A proline set in a short helix, with leucine and valine close by, marks the site considered here on Receptor-like protein 12 isoform X1 from Rhizophora mucronata. The binder is a nanobody, and both chains are numbered sequentially, without an antibody numbering scheme.

The target: MEVLDLYWNNFQNNILLSLGEITSLRSLNLSSNNFKGSFPVEELKALEHLETLDVSSNDFSDPPKVQDFKSWKNLIILNLEGNVFNNNILPFVSTLTSLKTLNLGWNNLGASVSAIGIVIL

The starting nanobody: QVQLVESGGGSVQAGGSLRLSCAASGNTSNILIMGWFRQAPGKEREGVAALLVGSGITYYADSVKGRFTVSLDNAKNTVYLQMNSLKPEDTALYYCAALVLVTDPETGDDDTYDYWGQGTQVTVSA

Backbone model:
């Protein structure tokens, strides 16, 4: 299984570990669910082939608690739109060196430089 | 603790090009974003273009997409703004800006701060 689309459901954080077992995934869509808390690096880090991750329209608020994140070397598209992240997500996103598209619209980023409209489609 | 110095502003006729430079110095290892803002007389300051350091992702205001390019030379801690196909409405004072992560050494708490350059004038005549 390389593509899993769980768009528009009522899933909560308890499924994330099971999703992390599907290590062949290249595209994972978790948009419009009831996820919350920390961005799920610990649960999903084994998805080494991941190219696209969409977690938009959830209630994520906190950066992952992992230091020195080295996985997801193939991640090209990350959609975080419509969550409740603030600027403290930026150090984690900066570790994703293959990333080409990032959407952080409709979050709680601070004003000024971070509010330059970090929305890429 | 981060100083930003812009250069490369000037006057040009519509359709022309300019390249702005912004050199960062000081504690530059924790810069998260570098970007460009502009302010025309009587208007609010607006974001023009930015680059997320590390990933290299860039952002552009709709009014400049396809005409402006932001880039970073990590070795020199210098961000550039290449401005092509300039229009009179691009006339403004252009500011370099940086978002910097600061960690409190006593508590380990992280916070972010904005740093601004002094600005460089760009004037585009019809």
């Amino acid at each position: 299984m390389e593509v899993l689309d769980l768009y528009w459901n009522n899933f909560q954080n308890n499924i994330l570990l099971s999703l992390g077992e599907i290590t062949s995934l290249r595209s994972l869509n978790l948009s419009s669910n009831n996820f919350k808390g920390s961005f799920p690096v610990e649960e999903l880090k084994a998805l080494e082939h991941l190219e696209t991750l969409d977690v938009s329209s959830n209630d994520f608020s906190d950066p992952p608690k992992v230091q020195d994140f080295k996985s997801w070397k193939n991640l090209i598209i990350l959609n975080l739109e419509g969550n409740v992240f603030n600027n403290n997500i930026l150090p984690f996103v900066s570790t994703l060196t293959s990333l080409k598209t990032l959407n952080l619209g409709w979050n709680n980023l601070g004003a000024s430089v971070s509010a330059i409209g970090i929305v890429i489609l | 603790q981060v100083q930003l110095v812009e250069s490369g502003g000037g006057s040009v006729q519509a359709g022309g090009s300019l390249r702005l430079s912004c050199a960062a110095s000081g504690n530059t290892s924790n810069i998260l974003i570098m970007g460009w803002f502009r302010q025309a007389p009587g208007k609010e300051r607006e974001g023009v273009a930015a680059l997320l350091v590390g990933s290299g992702i860039t952002y552009y205001a709709d009014s400049v997409k396809g005409r402006f390019t932001v880039s970073l030379d990590n070795a020199k801690n210098t961000v550039y703004l290449q401005m092509n196909s300039l229009k009179p409405e691009d006339t403004a004072l252009y500011y370099c800006a940086a978002l910097v992560l600061v960690t409190d050494p006593e508590t380990g708490d992280d916070d972010t701060y904005d740093y601004w350059g002094q600005g460089t004038q760009v004037t585009v005549s019809a």

All structures and outcomes here are computed rather than measured, so real binding may differ.

At the outset, the binder's CDR1 and CDR3 loops meet that proline, target Pro91, and target Val113, while CDR2 reaches target Leu102 and Ile118. Each step makes swaps in the reference, the best design so far, and is judged against it.

Is the Tyr59Phe/Ala97Trp variant worth pursuing for binding? Binder Tyr59 in CDR2 lies along target residues Gly117 to Ile120, and Ala97 in CDR3 just grazes target Val113.

Prediction: Yes, it binds better, and becomes the reference. Phe59 keeps target Ile118 and Ile120, while Trp97 spreads over target Ser112, Val113 and Ile116. The large indole plausibly covers nonpolar surface that a methyl group leaves bare, though neither swap is tested alone.

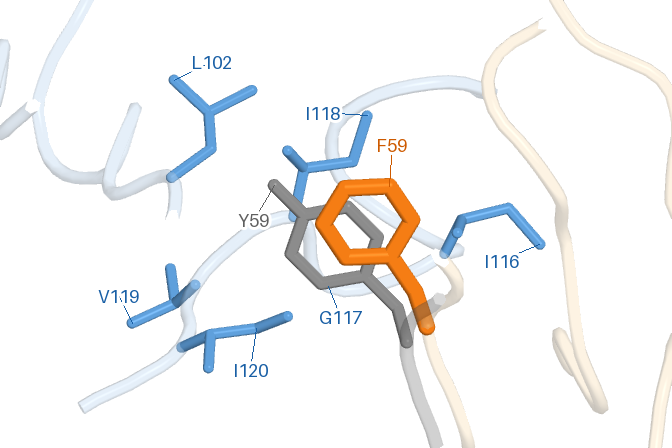
Tyr59Phe beside target Ile118 and Ile120, with the old side chain gray, the new one orange and target residues blue. These views use one predicted model apiece and draw its polar contacts as dashes; a bond that most other predictions lack is treated as absent in the text.

Is this binder improved by Leu32Ile/Leu101Ala/Asp114Glu? Leu32 in CDR1 and Leu101 in CDR3 both rest on target Pro91, and Asp114 in CDR3 hydrogen-bonds to target Ser112.

Prediction: It appears so, and these swaps carry forward. Ile32 touches target Leu90 and Ser94 as well as Pro91, while Ala101 and Glu114 keep their partners. Binder Asp109 also gains a salt bridge to target Lys65. Moving one branch and trimming another side chain may let the loops settle around the helix.

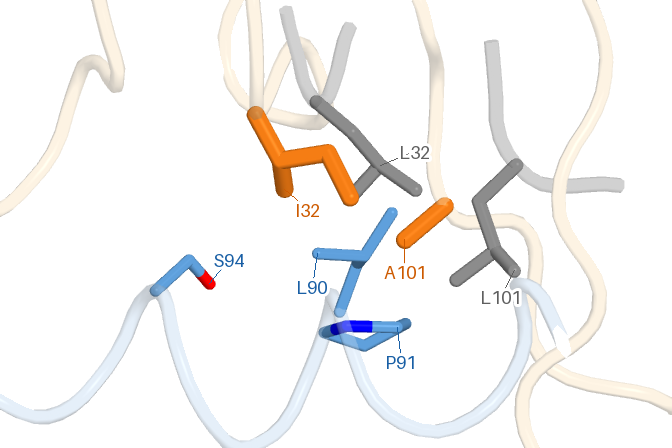
Leu32Ile/Leu101Ala with target Leu90, Pro91 and Ser94.

Is it true, as a colleague thinks, that Ala50Met/Leu52Phe is predicted to bind more poorly than the reference? In CDR2, Ala50 touches target Ile116, and Leu52 scarcely reaches target Val93 and Leu102.

Prediction: No, it binds more strongly, and becomes the reference. Met50 adds target Val113, and Phe52 nestles among target Leu90, Val93, Leu102 and Ile118. Fuller burial of this hydrophobic patch probably outweighs the loss of the salt bridge to target Lys65.

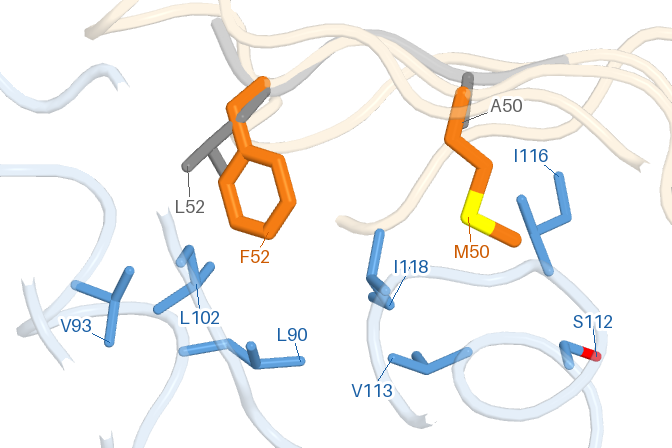
Ala50Met/Leu52Phe with target Leu90, Val93, Leu102, Val113 and Ile118.

Should we prioritize Ile33Ala/Ser55Asp/Ile57Phe when choosing binders to make? Ile33 in CDR1 contacts target Leu90. In CDR2, Ser55 meets target Thr97 and Leu99, and Ile57 meets target Leu99 and Lys100.

Prediction: No, binding falls sharply, and the reference stays. The variant cannot be placed reliably, so its contacts are unknown. Uncovering one target leucine and putting a charge beside another could both be costly.

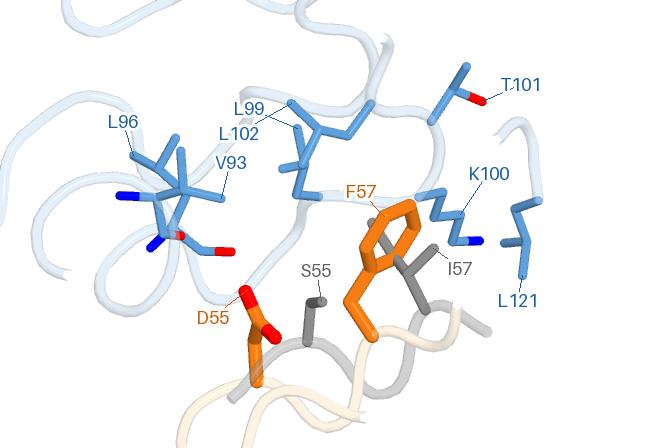
Ser55Asp/Ile57Phe with target Leu99, Lys100 and Leu102.

Is Ile33Arg/Gly108Pro worth pursuing? Binder Ile33 leans on target Leu90, and the backbone of Gly108 in CDR3 hydrogen-bonds to target Gln67.

Prediction: No, it binds far worse, with no trustworthy arrangement of the complex. Arginine may bring charge into a greasy spot, and proline, rigid and lacking an amide hydrogen, may disrupt the backbone bond.

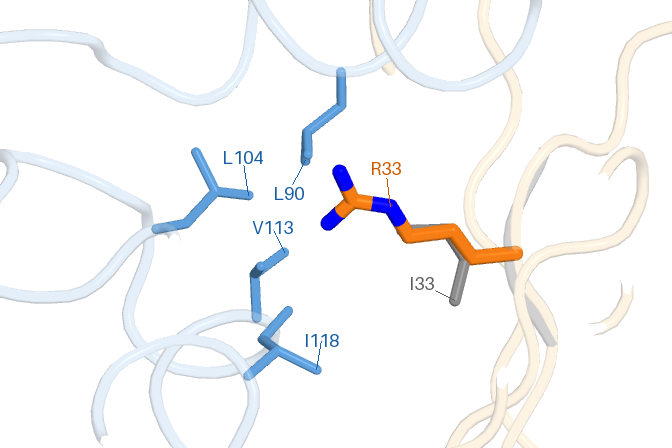
Ile33Arg, overlaid on the reference pose, with target Leu90, Val113 and Ile118.

Is the binder improved by Gly54Glu/Ile57Glu/Glu114Leu? Gly54 in CDR2 brushes target Ser94 and Thr97, Ile57 lies against target Leu99 and Lys100, and Glu114 hydrogen-bonds to target Ser112.

Prediction: It appears not; binding worsens greatly, and the binder's placement is uncertain. A leucine side chain cannot form that hydrogen bond, and two carboxylates may be hard to strip of water, even near a lysine.

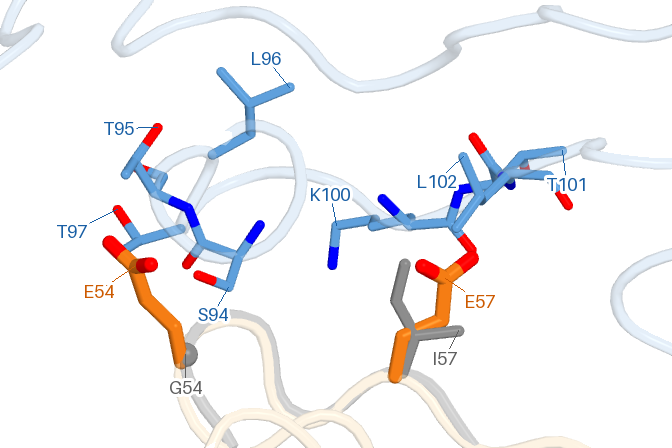
Gly54Glu/Ile57Glu, overlaid on the reference pose, with target Ser94, Thr97 and Lys100.

Is Met50Ala/Leu99Tyr/Thr112Val predicted to bind more poorly than the reference, as a colleague suspects? Binder Met50 covers target Val113 and Ile116. In CDR3, the binder's own Leu99 touches target Leu90, and Thr112 touches target Pro91.

Prediction: Yes, much more poorly. Ala50 loses target Val113, and Val112 stays on the proline. Tyr99 keeps target Leu90, reaches Val113 and hydrogen-bonds to Asn87, yet these gains may not repay the gap left by methionine.

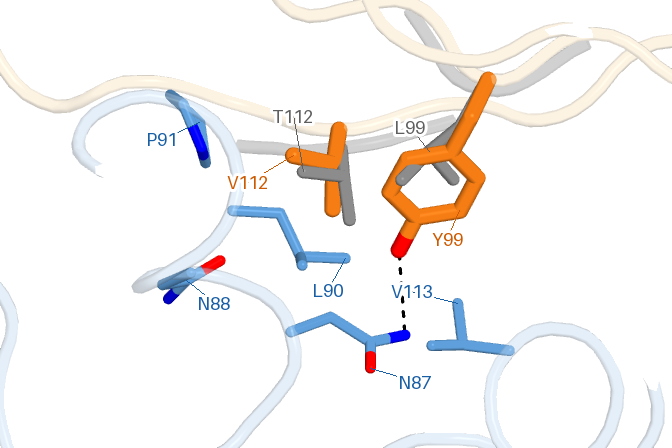
Leu99Tyr/Thr112Val with target Asn87, Leu90 and Pro91.

Should Met50Trp/Gly54Tyr get priority? Binder Met50 spans target Val113 and Ile116, while Gly54 sits at the edge of target Ser94 and Thr97.

Prediction: No, binding drops steeply. Trp50 holds only target Ile116, Tyr54 hardly meets target Ser94, and binder Phe52 loses target Ile118. The bulky rings may shift CDR2 off its seat.

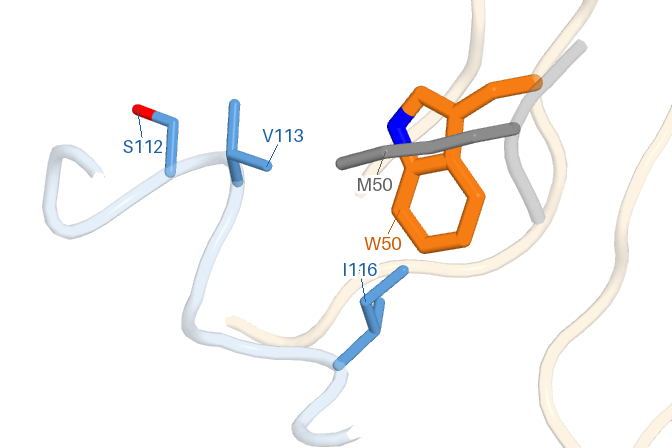
Met50Trp with target Ser112, Val113 and Ile116.

Is Ile57Ser/Asp111Gly worth pursuing for binding? Binder Ile57 rests on target Leu99 and Lys100, and Asp111 in CDR3 only skims target Asn88.

Prediction: No, it binds much worse. Gly111 remains peripheral, Ser57 makes only faint contact with target Thr97 and Leu99, and binder Ile32 and Met50 lose partners too. Serine is probably too small and polar to cover leucine and the lysine's carbon chain, though glycine may also loosen CDR3.

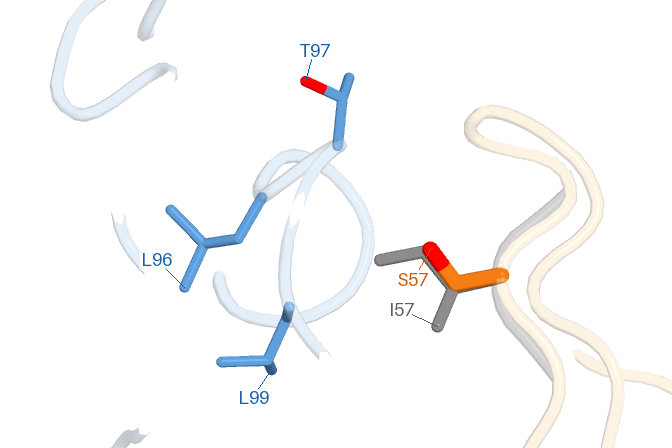
Ile57Ser, with the old binder overlaid on the new pose, beside target Leu96, Thr97 and Leu99.

Does Ile32Met/Gly54Trp/Phe59Leu improve the binder? Its Ile32 contacts target Leu90, Pro91 and Ser94, Gly54 grazes target Ser94 and Thr97, and Phe59 lies on target Leu102 and Ile118.

Prediction: It appears not; binding is far weaker. Met32 retains only target Leu90, Trp54 meets target Ser94, and Leu59 moves to target Val119. Binder Phe52 loses target Leu90 and Leu102, suggesting that the hydrophobic centre is pried open.

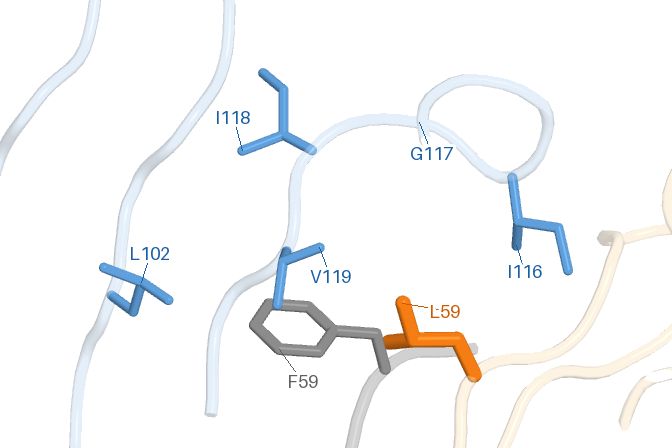
Phe59Leu with target Leu102, Ile118 and Val119.

A colleague thinks Ile32Asn/Phe59Ile is predicted to bind more poorly than the reference; do you agree? Binder Ile32 sits on the helix around target Pro91, and Phe59 covers target Leu102 and Ile118.

Prediction: Yes, it binds far more poorly. No dependable complex emerges, but a polar amide seems ill suited to leucine and proline, and isoleucine lacks the ring's broad face.

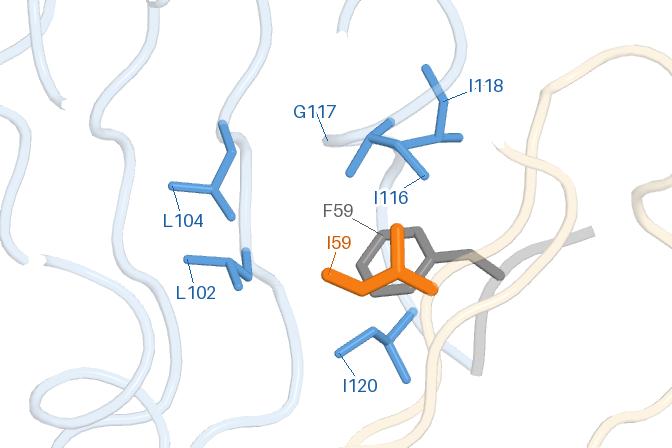
Phe59Ile with target Leu102, Ile118 and Ile120.

Should we prioritize Phe59Tyr/Asp110Ser/Asp111Gln? Binder Phe59 touches target Leu102 and Ile118. In CDR3, Asp110 meets target Pro91, and Asp111 brushes target Asn88.

Prediction: There is no particular reason to; binding is about the same, and the reference stays. Tyr59 lies on target Ile118 and Ile120 and hydrogen-bonds to the backbone of target Leu102, while Ser110 and Gln111 keep the old contacts. Either ring seems acceptable here, which hints that the first step owes more to Trp97.

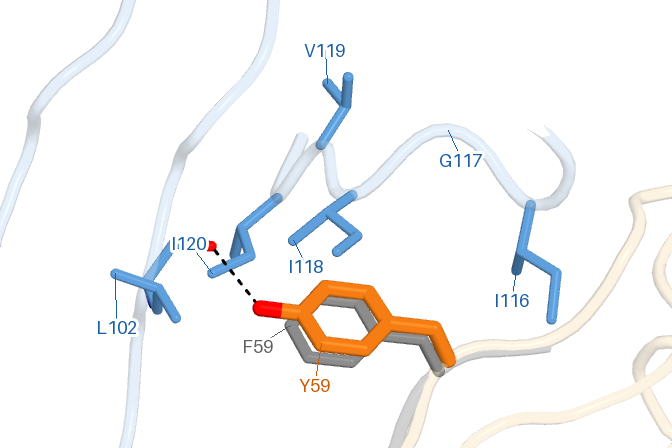
Phe59Tyr with target Leu102, Ile118 and Ile120.

Is Phe52Leu/Ser55Asn/Ile57Phe worth pursuing? Binder Phe52 sits among target Leu90, Val93, Leu102 and Ile118, while Ser55 and Ile57 together cover target Thr97, Leu99 and Lys100.

Prediction: No, it binds far worse. Asn55 hydrogen-bonds to the target backbone at Val93 and Leu96, and Phe57 stretches from target Leu99 to Leu102, but Leu52 reaches only target Val93 and Ser94. New contacts at the rim apparently cannot replace burial at the centre.

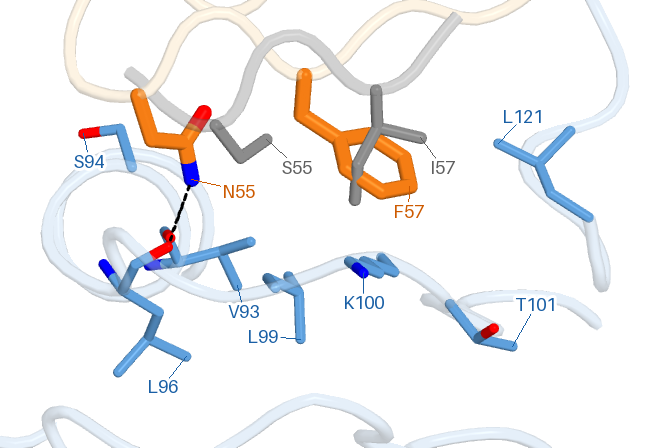
Ser55Asn/Ile57Phe with target Val93, Leu96, Leu99 and Lys100.

Is this binder improved by Ile32Val/Gly54Ser/Asp111Asn? Its Ile32 touches target Leu90, Pro91 and Ser94. Gly54 lightly meets target Ser94 and Thr97, as Asp111 does target Asn88.

Prediction: It appears not; binding worsens markedly. Val32 loses target Leu90, Ser54 hydrogen-bonds to the backbone of target Ser94, and Asn111 stays marginal. Shorter reach and the loss of glycine's flexibility may matter, but the contacts do not fully explain so large a fall.

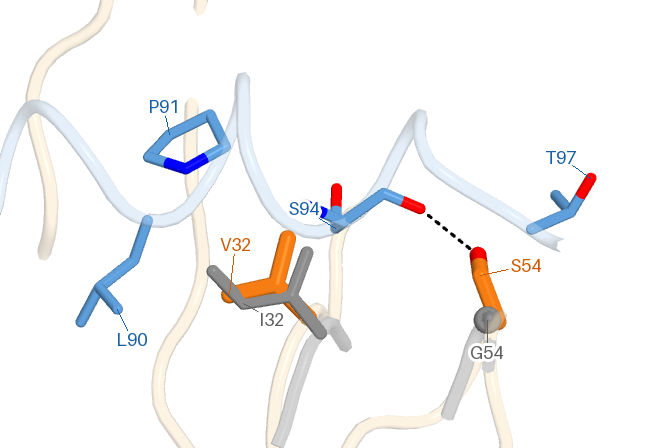
Ile32Val/Gly54Ser with target Leu90, Pro91, Ser94 and Thr97.

Is a colleague correct that Met50Leu/Phe52Trp is expected to bind more poorly than the reference? Binder Met50 meets target Val113 and Ile116, and Phe52 meets target Leu90, Val93, Leu102 and Ile118.

Prediction: Yes, by a wide margin. Leu50 loses target Val113, and Trp52 trades target Leu102 and Ile118 for Ser94. Both swaps remain hydrophobic, so shape is the likely problem.

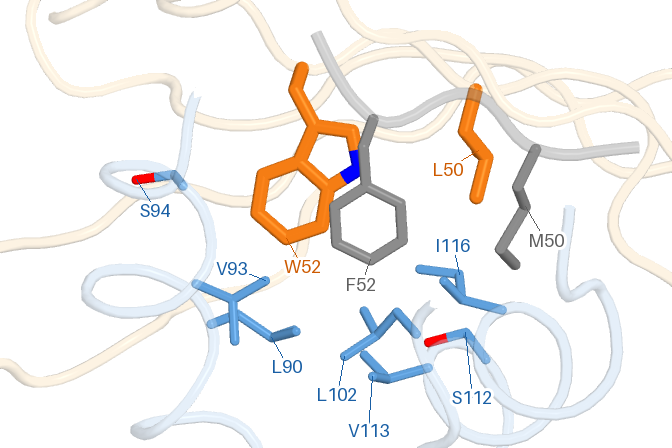
Met50Leu/Phe52Trp with target Leu90, Val93, Leu102, Val113 and Ile116.

Should we put Ile32Trp/Gly108Asp/Glu114Gln high on the list to make? Binder Ile32 rests against the helix at target Pro91, while Gly108 and Glu114 hydrogen-bond to target Gln67 and Ser112, respectively.

Prediction: No, binding falls a long way, and where the binder sits is unclear. Tryptophan may crowd the helix, and aspartate may distort CDR3.

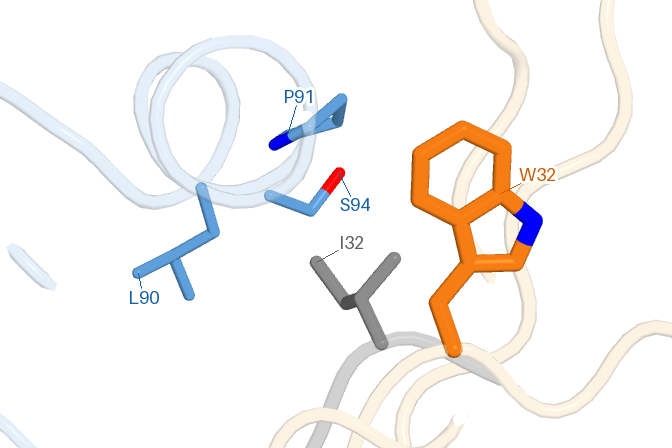
Ile32Trp with target Leu90, Pro91 and Ser94.

The best design overall comes from the third step and carries Leu32Ile/Ala50Met/Leu52Phe/Tyr59Phe/Ala97Trp/Leu101Ala/Asp114Glu. It is predicted to bind far better than the start, with a confidently modelled interface.

Its sequence: QVQLVESGGGSVQAGGSLRLSCAASGNTSNIIIMGWFRQAPGKEREGVAMLFVGSGITFYADSVKGRFTVSLDNAKNTVYLQMNSLKPEDTALYYCWALVAVTDPETGDDDTYEYWGQGTQVTVSA

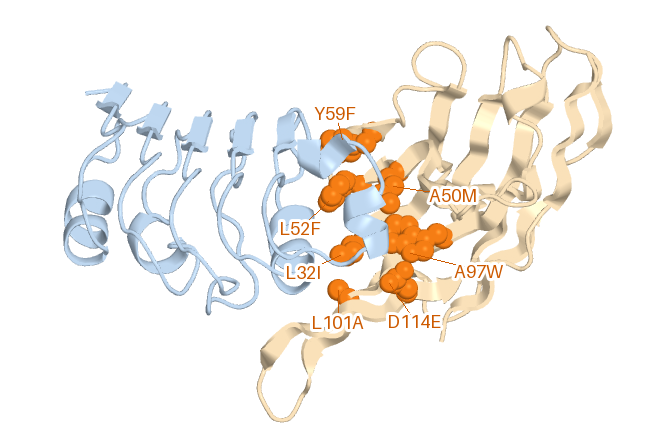
The whole final complex, with the target pale blue, the binder pale orange and side chains that differ from the start as orange spheres.

What, then, does this target want? The predictions favor closely fitted hydrophobic side chains, although swaps always come in groups, so each preference is an inference. At the centre they favor binder Phe52 among target Leu90, Val93, Leu102 and Ile118, supported by phenylalanine or tyrosine at binder position 59. Flexible Met50 and broad Trp97 cover target Val113, while branched Ile32 and Ile33 meet target Leu90, and Ile57 meets target Leu99 and Lys100.

Around the edge, they favor keeping binder Gly54, along with Gly108 and Glu114 for their hydrogen bonds, whereas binder positions 110 and 111 seem to accept other polar residues. They disfavor new charges against the nonpolar patch, shrinking or enlarging the fitted side chains at binder positions 32, 50, 52 and 57, and giving up central packing for extra hydrogen bonds at the rim.